# Shaping a minibinder for a phosphomevalonate dehydratase small subunit-like protein

A tryptophan sits on a helix at one end of this binding site, offering its broad indole ring to a partner. Beyond it runs a largely hydrophobic surface, bordered by asparagines and ending at a strand that carries an arginine. The site belongs to the target, a bacterial phosphomevalonate dehydratase small subunit-like domain-containing protein.

Target sequence: MVLHGRKVIGGIAAGEALVSKMPLMGWGNVDAQHGYTVERNHPLYEVPYKGKVLVFTEPRGSGGFVGYGASRNFGTQPAAFLYRKGNNITIFAAMVMNVPTVTDFDQDPTEVIETGDYVVVNGDLGLVEVTKRALSGV

Starting minibinder, 71 residues: MLTKEEIIYRKALLMLKVGLEMKRLYKKFVDFMKENPDMFEDLEEDAEEVLEFVEDFIDEAKELIEKAENS

Folding the sequences together gives this model.
């Protein structure tokens, strides 16, 4: 299955998908050293994102995604970012994180991709290839 | 073994490092906006919002460092 979007950050990355249907607050709600959110009511509370392809509907609020940028300084950053639609803050946050990032999909990637799916992100072309977890053997 | 004050100080140094990187990347962000204007409602206002956030983030980091060094 192939999704199409717009390049924000180029490069090729692959990994297991980690999908968040709830917006992620960054910065103060991120443990960058361990690479997970510490927002208690979040479905991904203390679920590590290192090496995952993170998939969101939209990051929440100004500066939220910037906190995940700090993960890069600890080597806990995800492999790639995917979200349906970008804005000034989320685009800038992707530049700070500096991992392959694709946005402006014609459909919500959290509706198509499930946690555990194997995902190949071609940020240079805005292409995302999804292999469902049952086929990947995960 | 790190004290609470040492943990806060190290975190503030990380904030400053990240903030200075964000300031360096601001031009790249503005260039992206100019290449993709349909993604943004108001290029000038959207760019200023990012710059203000970066400057506020750096200022907060510097304030925390100053407090730690004056303790």
């Amino acid at each position: 299955m192939v999704l199409h979007g717009r390049k924000v950050i180029g490069g090729i990355a692959a990994g297991e998908a980690l999908v968040s249907k709830m917006p992620l607050m960054g910065w103060g709600n991120v443990d960058a050293q361990h690479g997970y959110t510490v927002e208690r009511n979040h479905p991904l509370y203390e679920v590590p994102y290192k090496g995952k392809v993170l998939v969101f509907t939209e990051p929440r609020g100004s500066g939220g995604f910037v906190g995940y940028g700090a993960s890069r300084n600890f080597g806990t950053q995800p492999a790639a970012f995917l979200y349906r639609k970008g804005n000034n803050i989320t685009i800038f946050a992707a530049m700070v994180m500096n991992v392959p990032t694709v946005t402006d999909f014609d459909q919500d990637p959290t509706e198509v991709i499930e946690t555990g799916d194997y995902v190949v992100v071609n940020g240079d072309l805005g292409l995302v290839e999804v292999t469902k977890r049952a086929l990947s053997g995960v | 073994m790190l004290t609470k004050e040492e943990i806060i100080y190290r975190k503030a140094l990380l904030m400053l490092k990240v903030g200075l990187e964000m300031k360096r990347l601001y031009k790249k962000f503005v260039d992206f906006m100019k290449e993709n204007p349909d993604m943004f409602e108001d290029l000038e206002e959207d760019a200023e919002e990012v710059l203000e956030f970066v400057e506020d983030f750096i200022d907060e980091a510097k304030e925390l460092i100053e407090k730690a060094e004056n303790s």

Every structure and binding outcome described here is computed rather than measured.

The binder meets the site with two helices and their connecting loop. Helix 1 stretches from target W27 across V66, F92 and M95, the loop reaches target R6, and helix 2 returns past target N88. Each round alters the working design, the best so far, and changes carry forward only when they bring a predicted gain.

## Round 1: M15K

Binder M15, on helix 1, rests against target W27. With lysine in its place, computed binding goes up, and M15K enters the working design. K15 still touches W27, perhaps because its hydrocarbon stem can cover the ring while its charged tip stays near water.

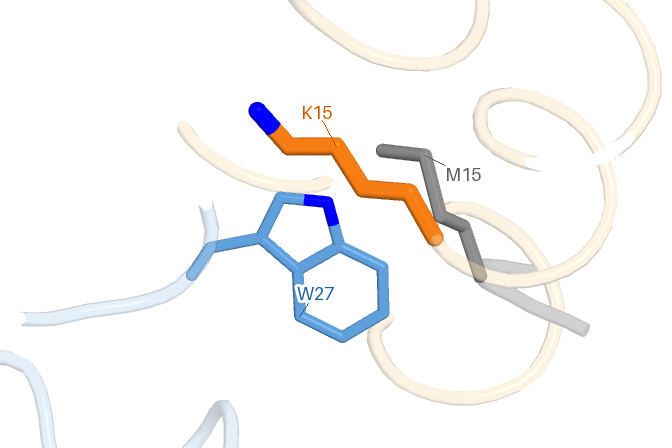
M15K beside target W27, with the old side chain in gray, the new one in orange and the target in blue. The close-ups each come from a single predicted structure, whose polar contacts are dashed; some don't hold up in repeat predictions, and the text doesn't count them.

## Round 2: M22K

Binder M22, midway along helix 1, lies against target V66, F92 and V96. Lysine here brings a large predicted loss. K22 keeps F92 and V96 but leaves V66, and burying a charge among these nonpolar groups is probably costly.

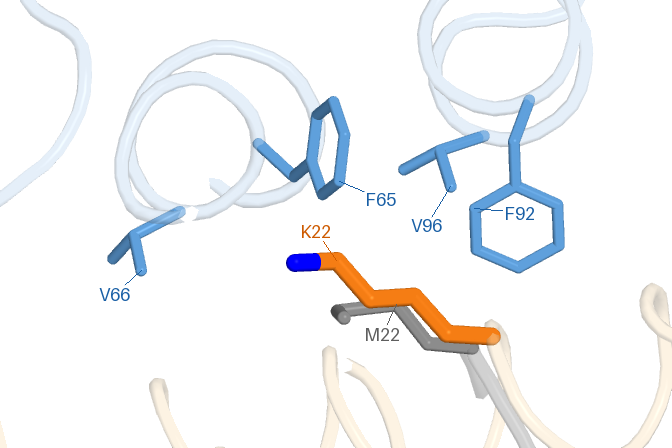
M22K with target F65, V66, F92 and V96.

## Round 3: M22H and V50F

Binder M22 shares target F92 with helix 2 residue V50, which also touches target N88. Changing them to histidine and phenylalanine is computed to be strongly unfavorable. No reliable bound arrangement emerges, so contacts cannot explain the result.

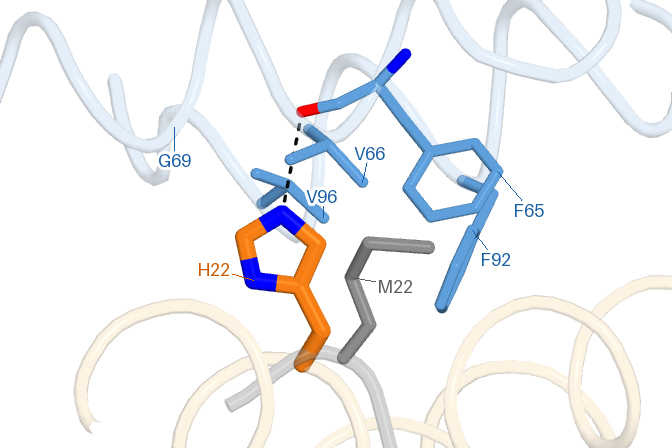
M22H with target F65, V66, G69, F92 and V96.

## Round 4: V18M and Y26R

On helix 1, binder V18 touches target W27 and A70, while binder Y26 grazes target F92. Computed binding holds about steady, and neither change is kept. M18 adds target G69 and R26 remains marginal, suggesting that extra contact alone need not help.

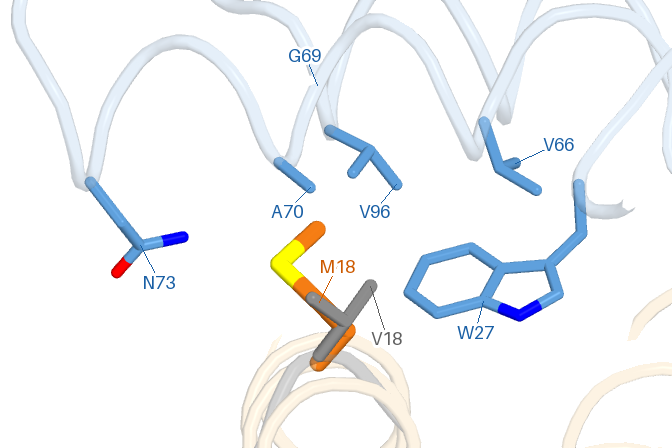
V18M among target residues including W27, G69 and A70.

## Round 5: V50R

Binder V50 sits against target N88 and F92. With arginine, computed binding goes down sharply. R50 retains both neighbors and reaches target I89, but binder D46 trades its backbone hydrogen bond with N88 for a different one. A long, charged side chain probably fits poorly beside F92.

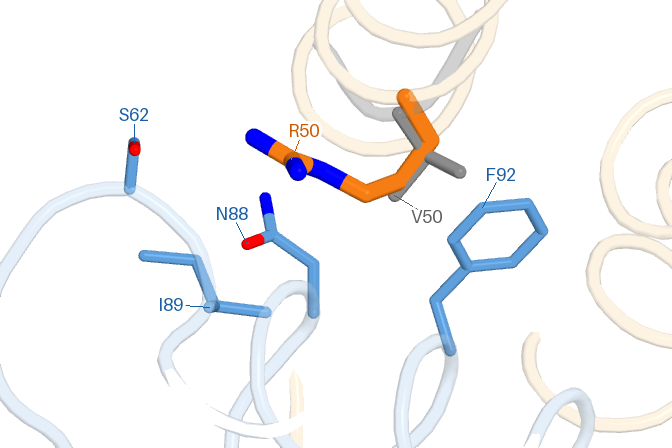
V50R with target S62, N88, I89 and F92.

## Round 6: L14K and F57L

Binder L14, on helix 1, covers target W27, A70 and F74, and binder F57 meets W27 from helix 2. The pair of changes gives a predicted loss. Neither new residue holds a steady contact, and binder K15 loses W27. This end of the interface seems to loosen, though either change could be responsible.

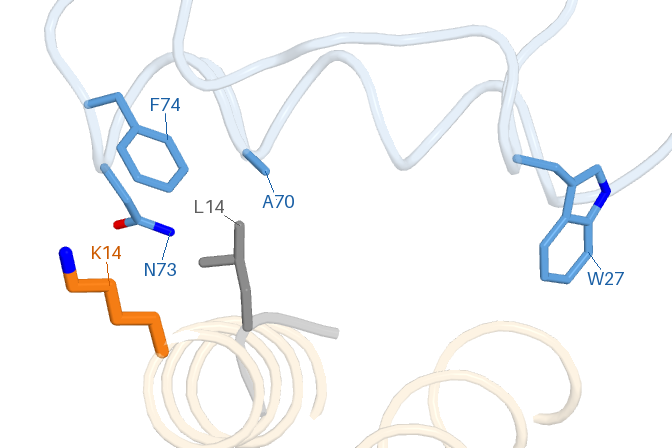
L14K with target W27, A70, N73 and F74.

## Round 7: K28A

Binder K28, on helix 1, lies along target M95. Shortening it to alanine is computed to be unfavorable. A28 scarcely reaches M95, which suggests that the lysine stem supplies useful packing.

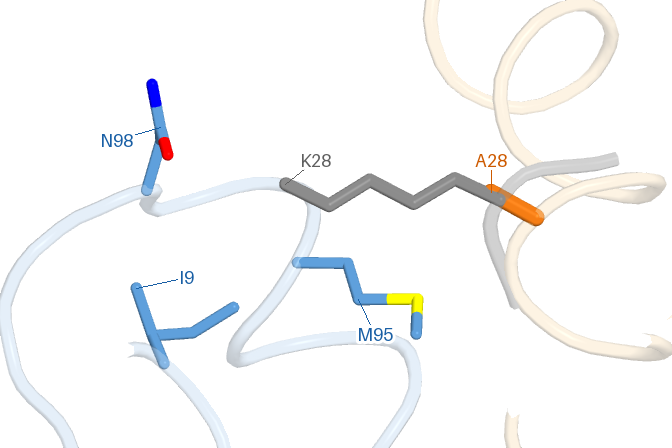
K28A with target I9, M95 and N98.

## Round 8: F32I

Near the end of helix 1, binder F32 spans target V8, I91 and M95. A large predicted loss follows the change to isoleucine. I32 keeps only M95, so the shorter, branched side chain apparently cannot bridge the target's helix and strand.

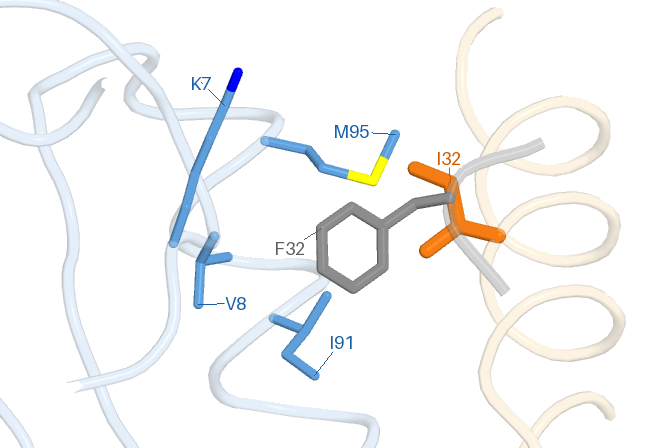
F32I with target K7, V8, I91 and M95.

## Round 9: F29Y

Binder F29, on helix 1, nestles among target N88, I91, F92 and M95. Adding a hydroxyl sends computed binding far down. Y29 hydrogen bonds to the N88 backbone in place of packing against that residue. The bond probably fails to repay the cost of fitting a polar group into a snug space.

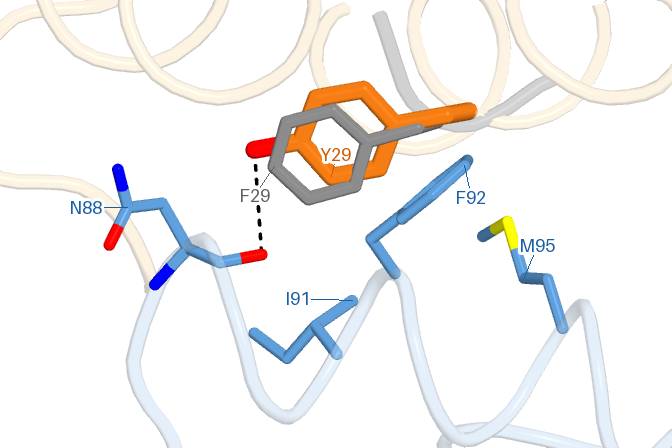
F29Y with target N88, I91, F92 and M95.

## Round 10: F40I

From the loop, binder F40 leans on target N88 and I91. Computed binding goes down with isoleucine. I40 makes no lasting target contact, probably because it lacks the ring's reach.

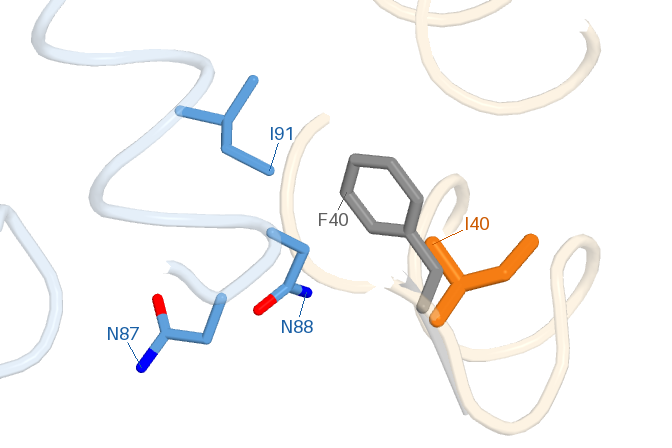
F40I with target N87, N88 and I91.

## Round 11: M39T

Binder M39, also in the loop, touches target R6. Threonine produces a predicted loss. T39 only brushes target R6 and I91, and binder N36 loses its hydrogen bond to R6. The longer methionine may help seat the loop.

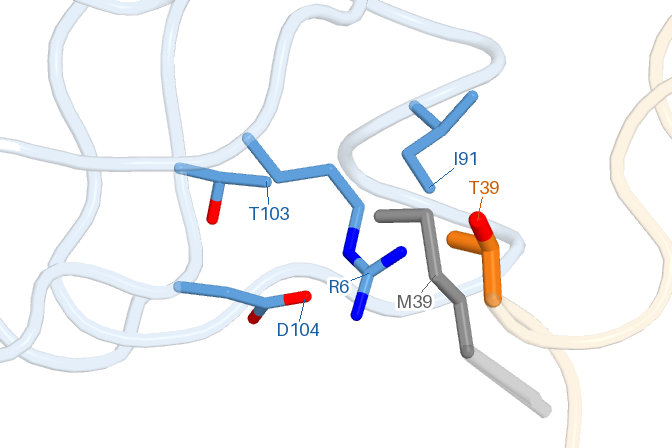
M39T with target R6, I91, T103 and D104.

## Round 12: F53L and F57T

On helix 2, binder F53 contacts target V66, and binder F57 contacts target W27. Replacing both rings is computed to be favorable, and both changes join the working design. L53 meets target G63, while T57 keeps W27. Smaller side chains may let the helix settle more comfortably, but their separate contributions are unknown.

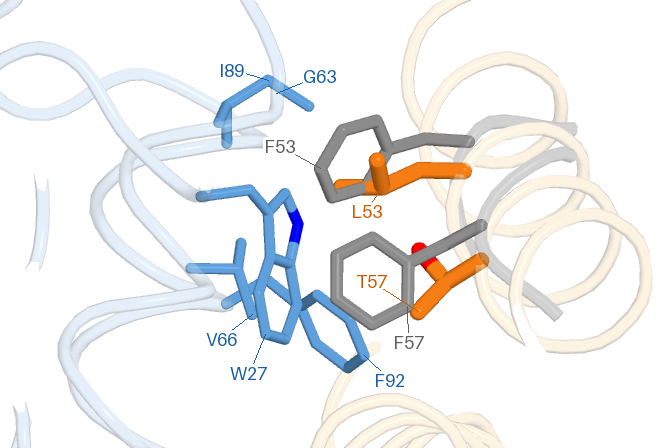
F53L and F57T among target residues including W27, G63 and V66.

## Round 13: L20Y and F32Y

Binder L20, on helix 1, has no regular target partner, whereas F32 lies across target V8, I91 and M95. With tyrosine at both positions, computed binding is essentially unchanged, and the pair is set aside. Y20 stays off the interface. Y32 preserves the ring's packing and hydrogen bonds to the backbone of target K7, perhaps merely replacing a bond to water.

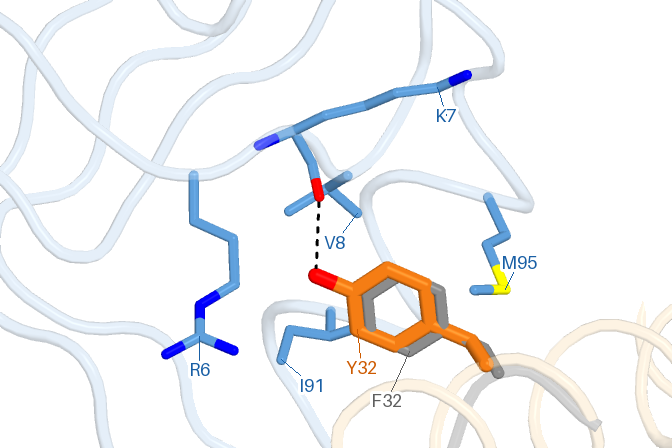
F32Y with target R6, K7, V8, I91 and M95.

## Round 14: E21R and F32Y

Binder E21, on helix 1, makes no steady target contact, and F32 again starts against target V8, I91 and M95. This combination yields a predicted gain and becomes the working design.

Y32 repeats its bond to target K7. R21 hydrogen bonds to the backbones of target G69 and V96 and also to target N73, which binder K17 releases. Arginine's long reach and multiple donors suit such scattered acceptors. Comparison with round 13 points toward R21 as the source of the gain, although it is not tested alone.

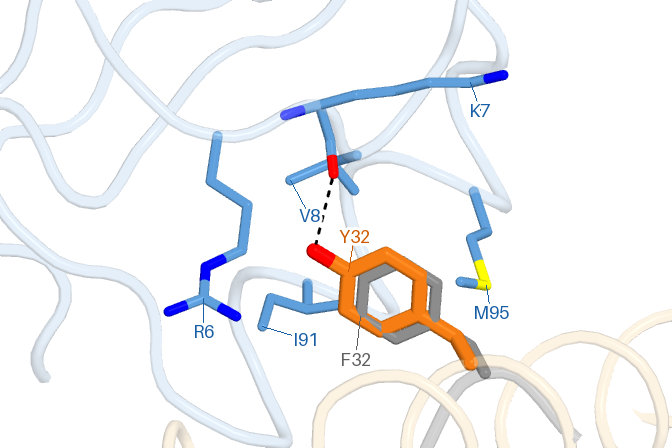
F32Y beside target K7, V8, I91 and M95.

## Round 15: F40W and D46Y

Binder F40 touches target N88 and I91, while D46 on helix 2 meets N88 through packing and a backbone hydrogen bond. Enlarging both drives computed binding steeply down. The binder cannot be placed with confidence, leaving the structural cause unresolved.

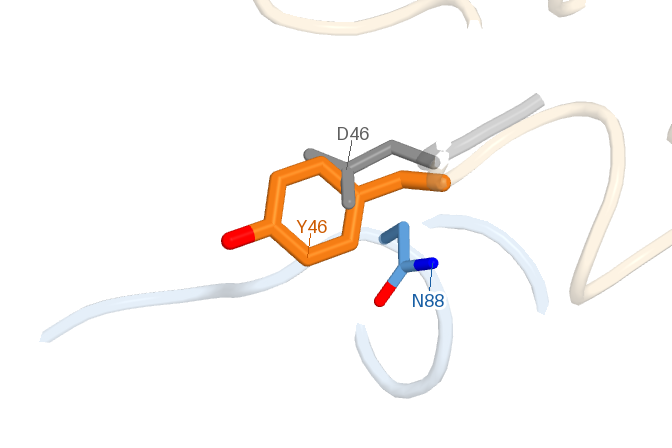
D46Y near target N88, with the variant superimposed on the earlier design's pose.

## Round 16: F29A and D46Y

Binder F29 fills the space by target N88, I91, F92 and M95, and binder D46 bonds to N88. The result of changing both is a large predicted loss. A29 retains only F92 and M95. Y46 touches target N88 and I89 and bonds to the I89 backbone, but the bond to N88 is gone. Either a cavity or the rearranged bonding could contribute.

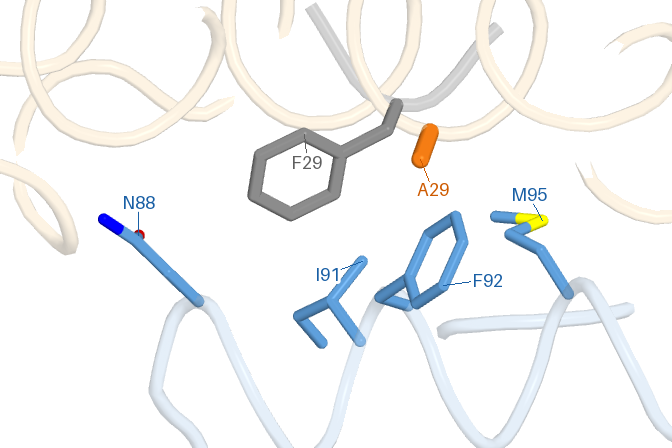
F29A with target N88, I91, F92 and M95.

## Round 17: L14I and M22W

Binder L14 now touches target A70, N73 and F74, while binder M22 meets target V66, F92 and V96. Together the changes are computed to be highly unfavorable. W22 keeps the same partners, but I14 disengages, binder V18 loses target W27 and A70, and binder R21 loses target G69. The bulky indole may prop helix 1 away, though the change at 14 could also matter.

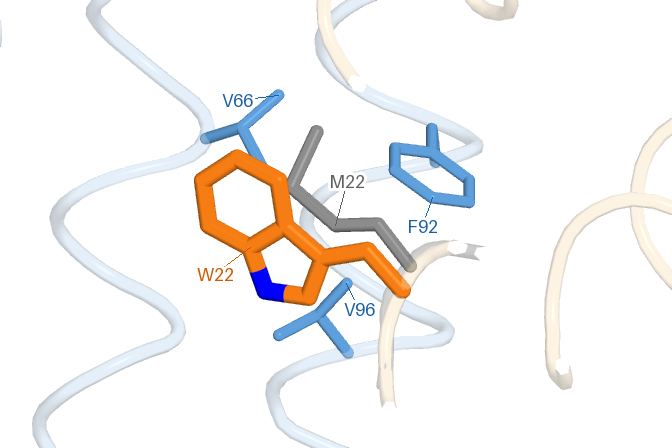
M22W with target V66, F92 and V96.

## Round 18: F29L

The ring of binder F29 contacts target N88, I91, F92 and M95. With leucine, computed binding goes down. L29 keeps the hydrophobic partners but misses N88, implying that shape matters here as well as nonpolar character.

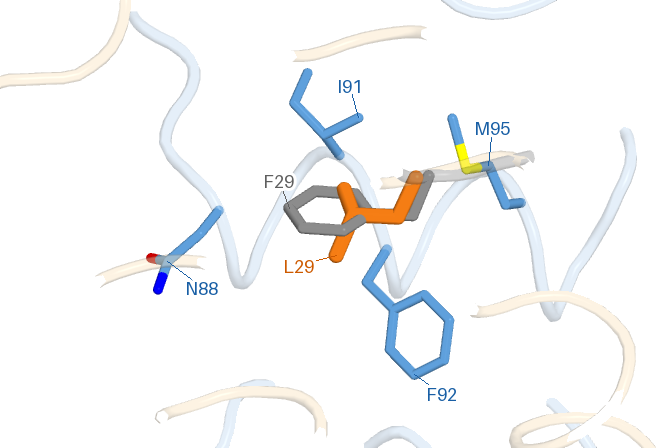
F29L with target N88, I91, F92 and M95.

## Round 19: K28M

Binder K28 rests on target M95. Methionine leaves computed binding about level and is not adopted. M28 maintains the contact, and together with K28A this suggests that length matters more than charge.

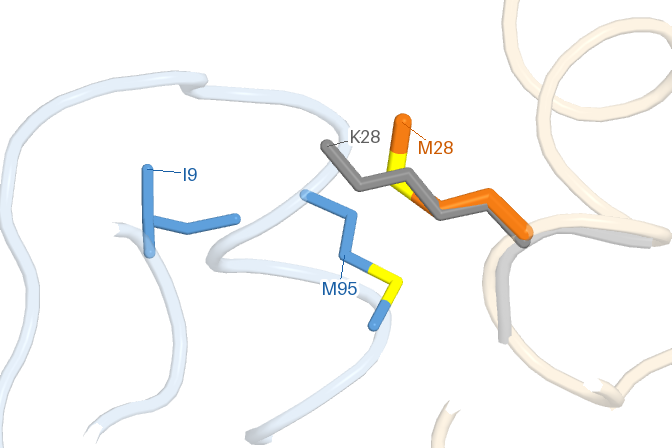
K28M with target I9 and M95.

## The resulting design

The best design overall comes from round 14 and carries M15K, E21R, F32Y, F53L and F57T. It shows a large predicted gain over the start, and its interface is modelled with confidence.

Final sequence: MLTKEEIIYRKALLKLKVGLRMKRLYKKFVDYMKENPDMFEDLEEDAEEVLELVEDTIDEAKELIEKAENS

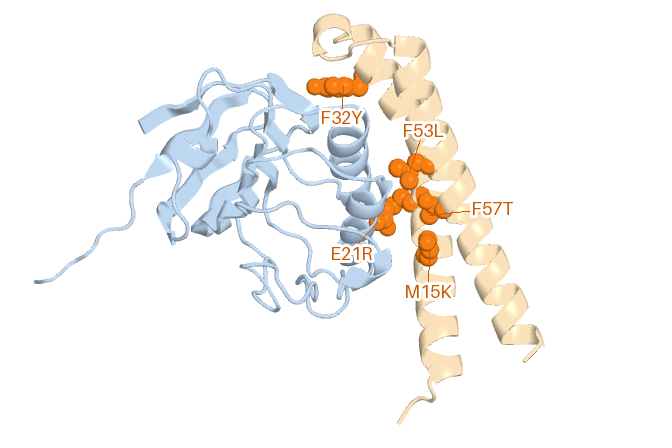
The final complex, with the target in pale blue, the binder in pale orange and side chains that differ from the start as orange spheres.

## What this target wants from a binder

The predictions favor a closely fitted hydrophobic center over target V66, I91, F92, M95 and V96. On the binder, that means methionine at 22, phenylalanine at 29, valine at 50 and an aromatic ring at 32. A long side chain at 28 and loop residues M39 and F40 extend this surface, while D46 bonds to target N88.

Toward target W27 and N73, the favored binder keeps L14 and has lysine at 15, arginine at 21 and the smaller pair L53 and T57. Of these changes, only the lysine is tested alone.

The predictions argue against positive charge at binder positions 22 and 50, a hydroxyl or smaller side chain at 29, and shortened reach at 28, 32, 39 or 40. New hydrogen bonds appear most promising at the rim, where they can leave the central packing intact.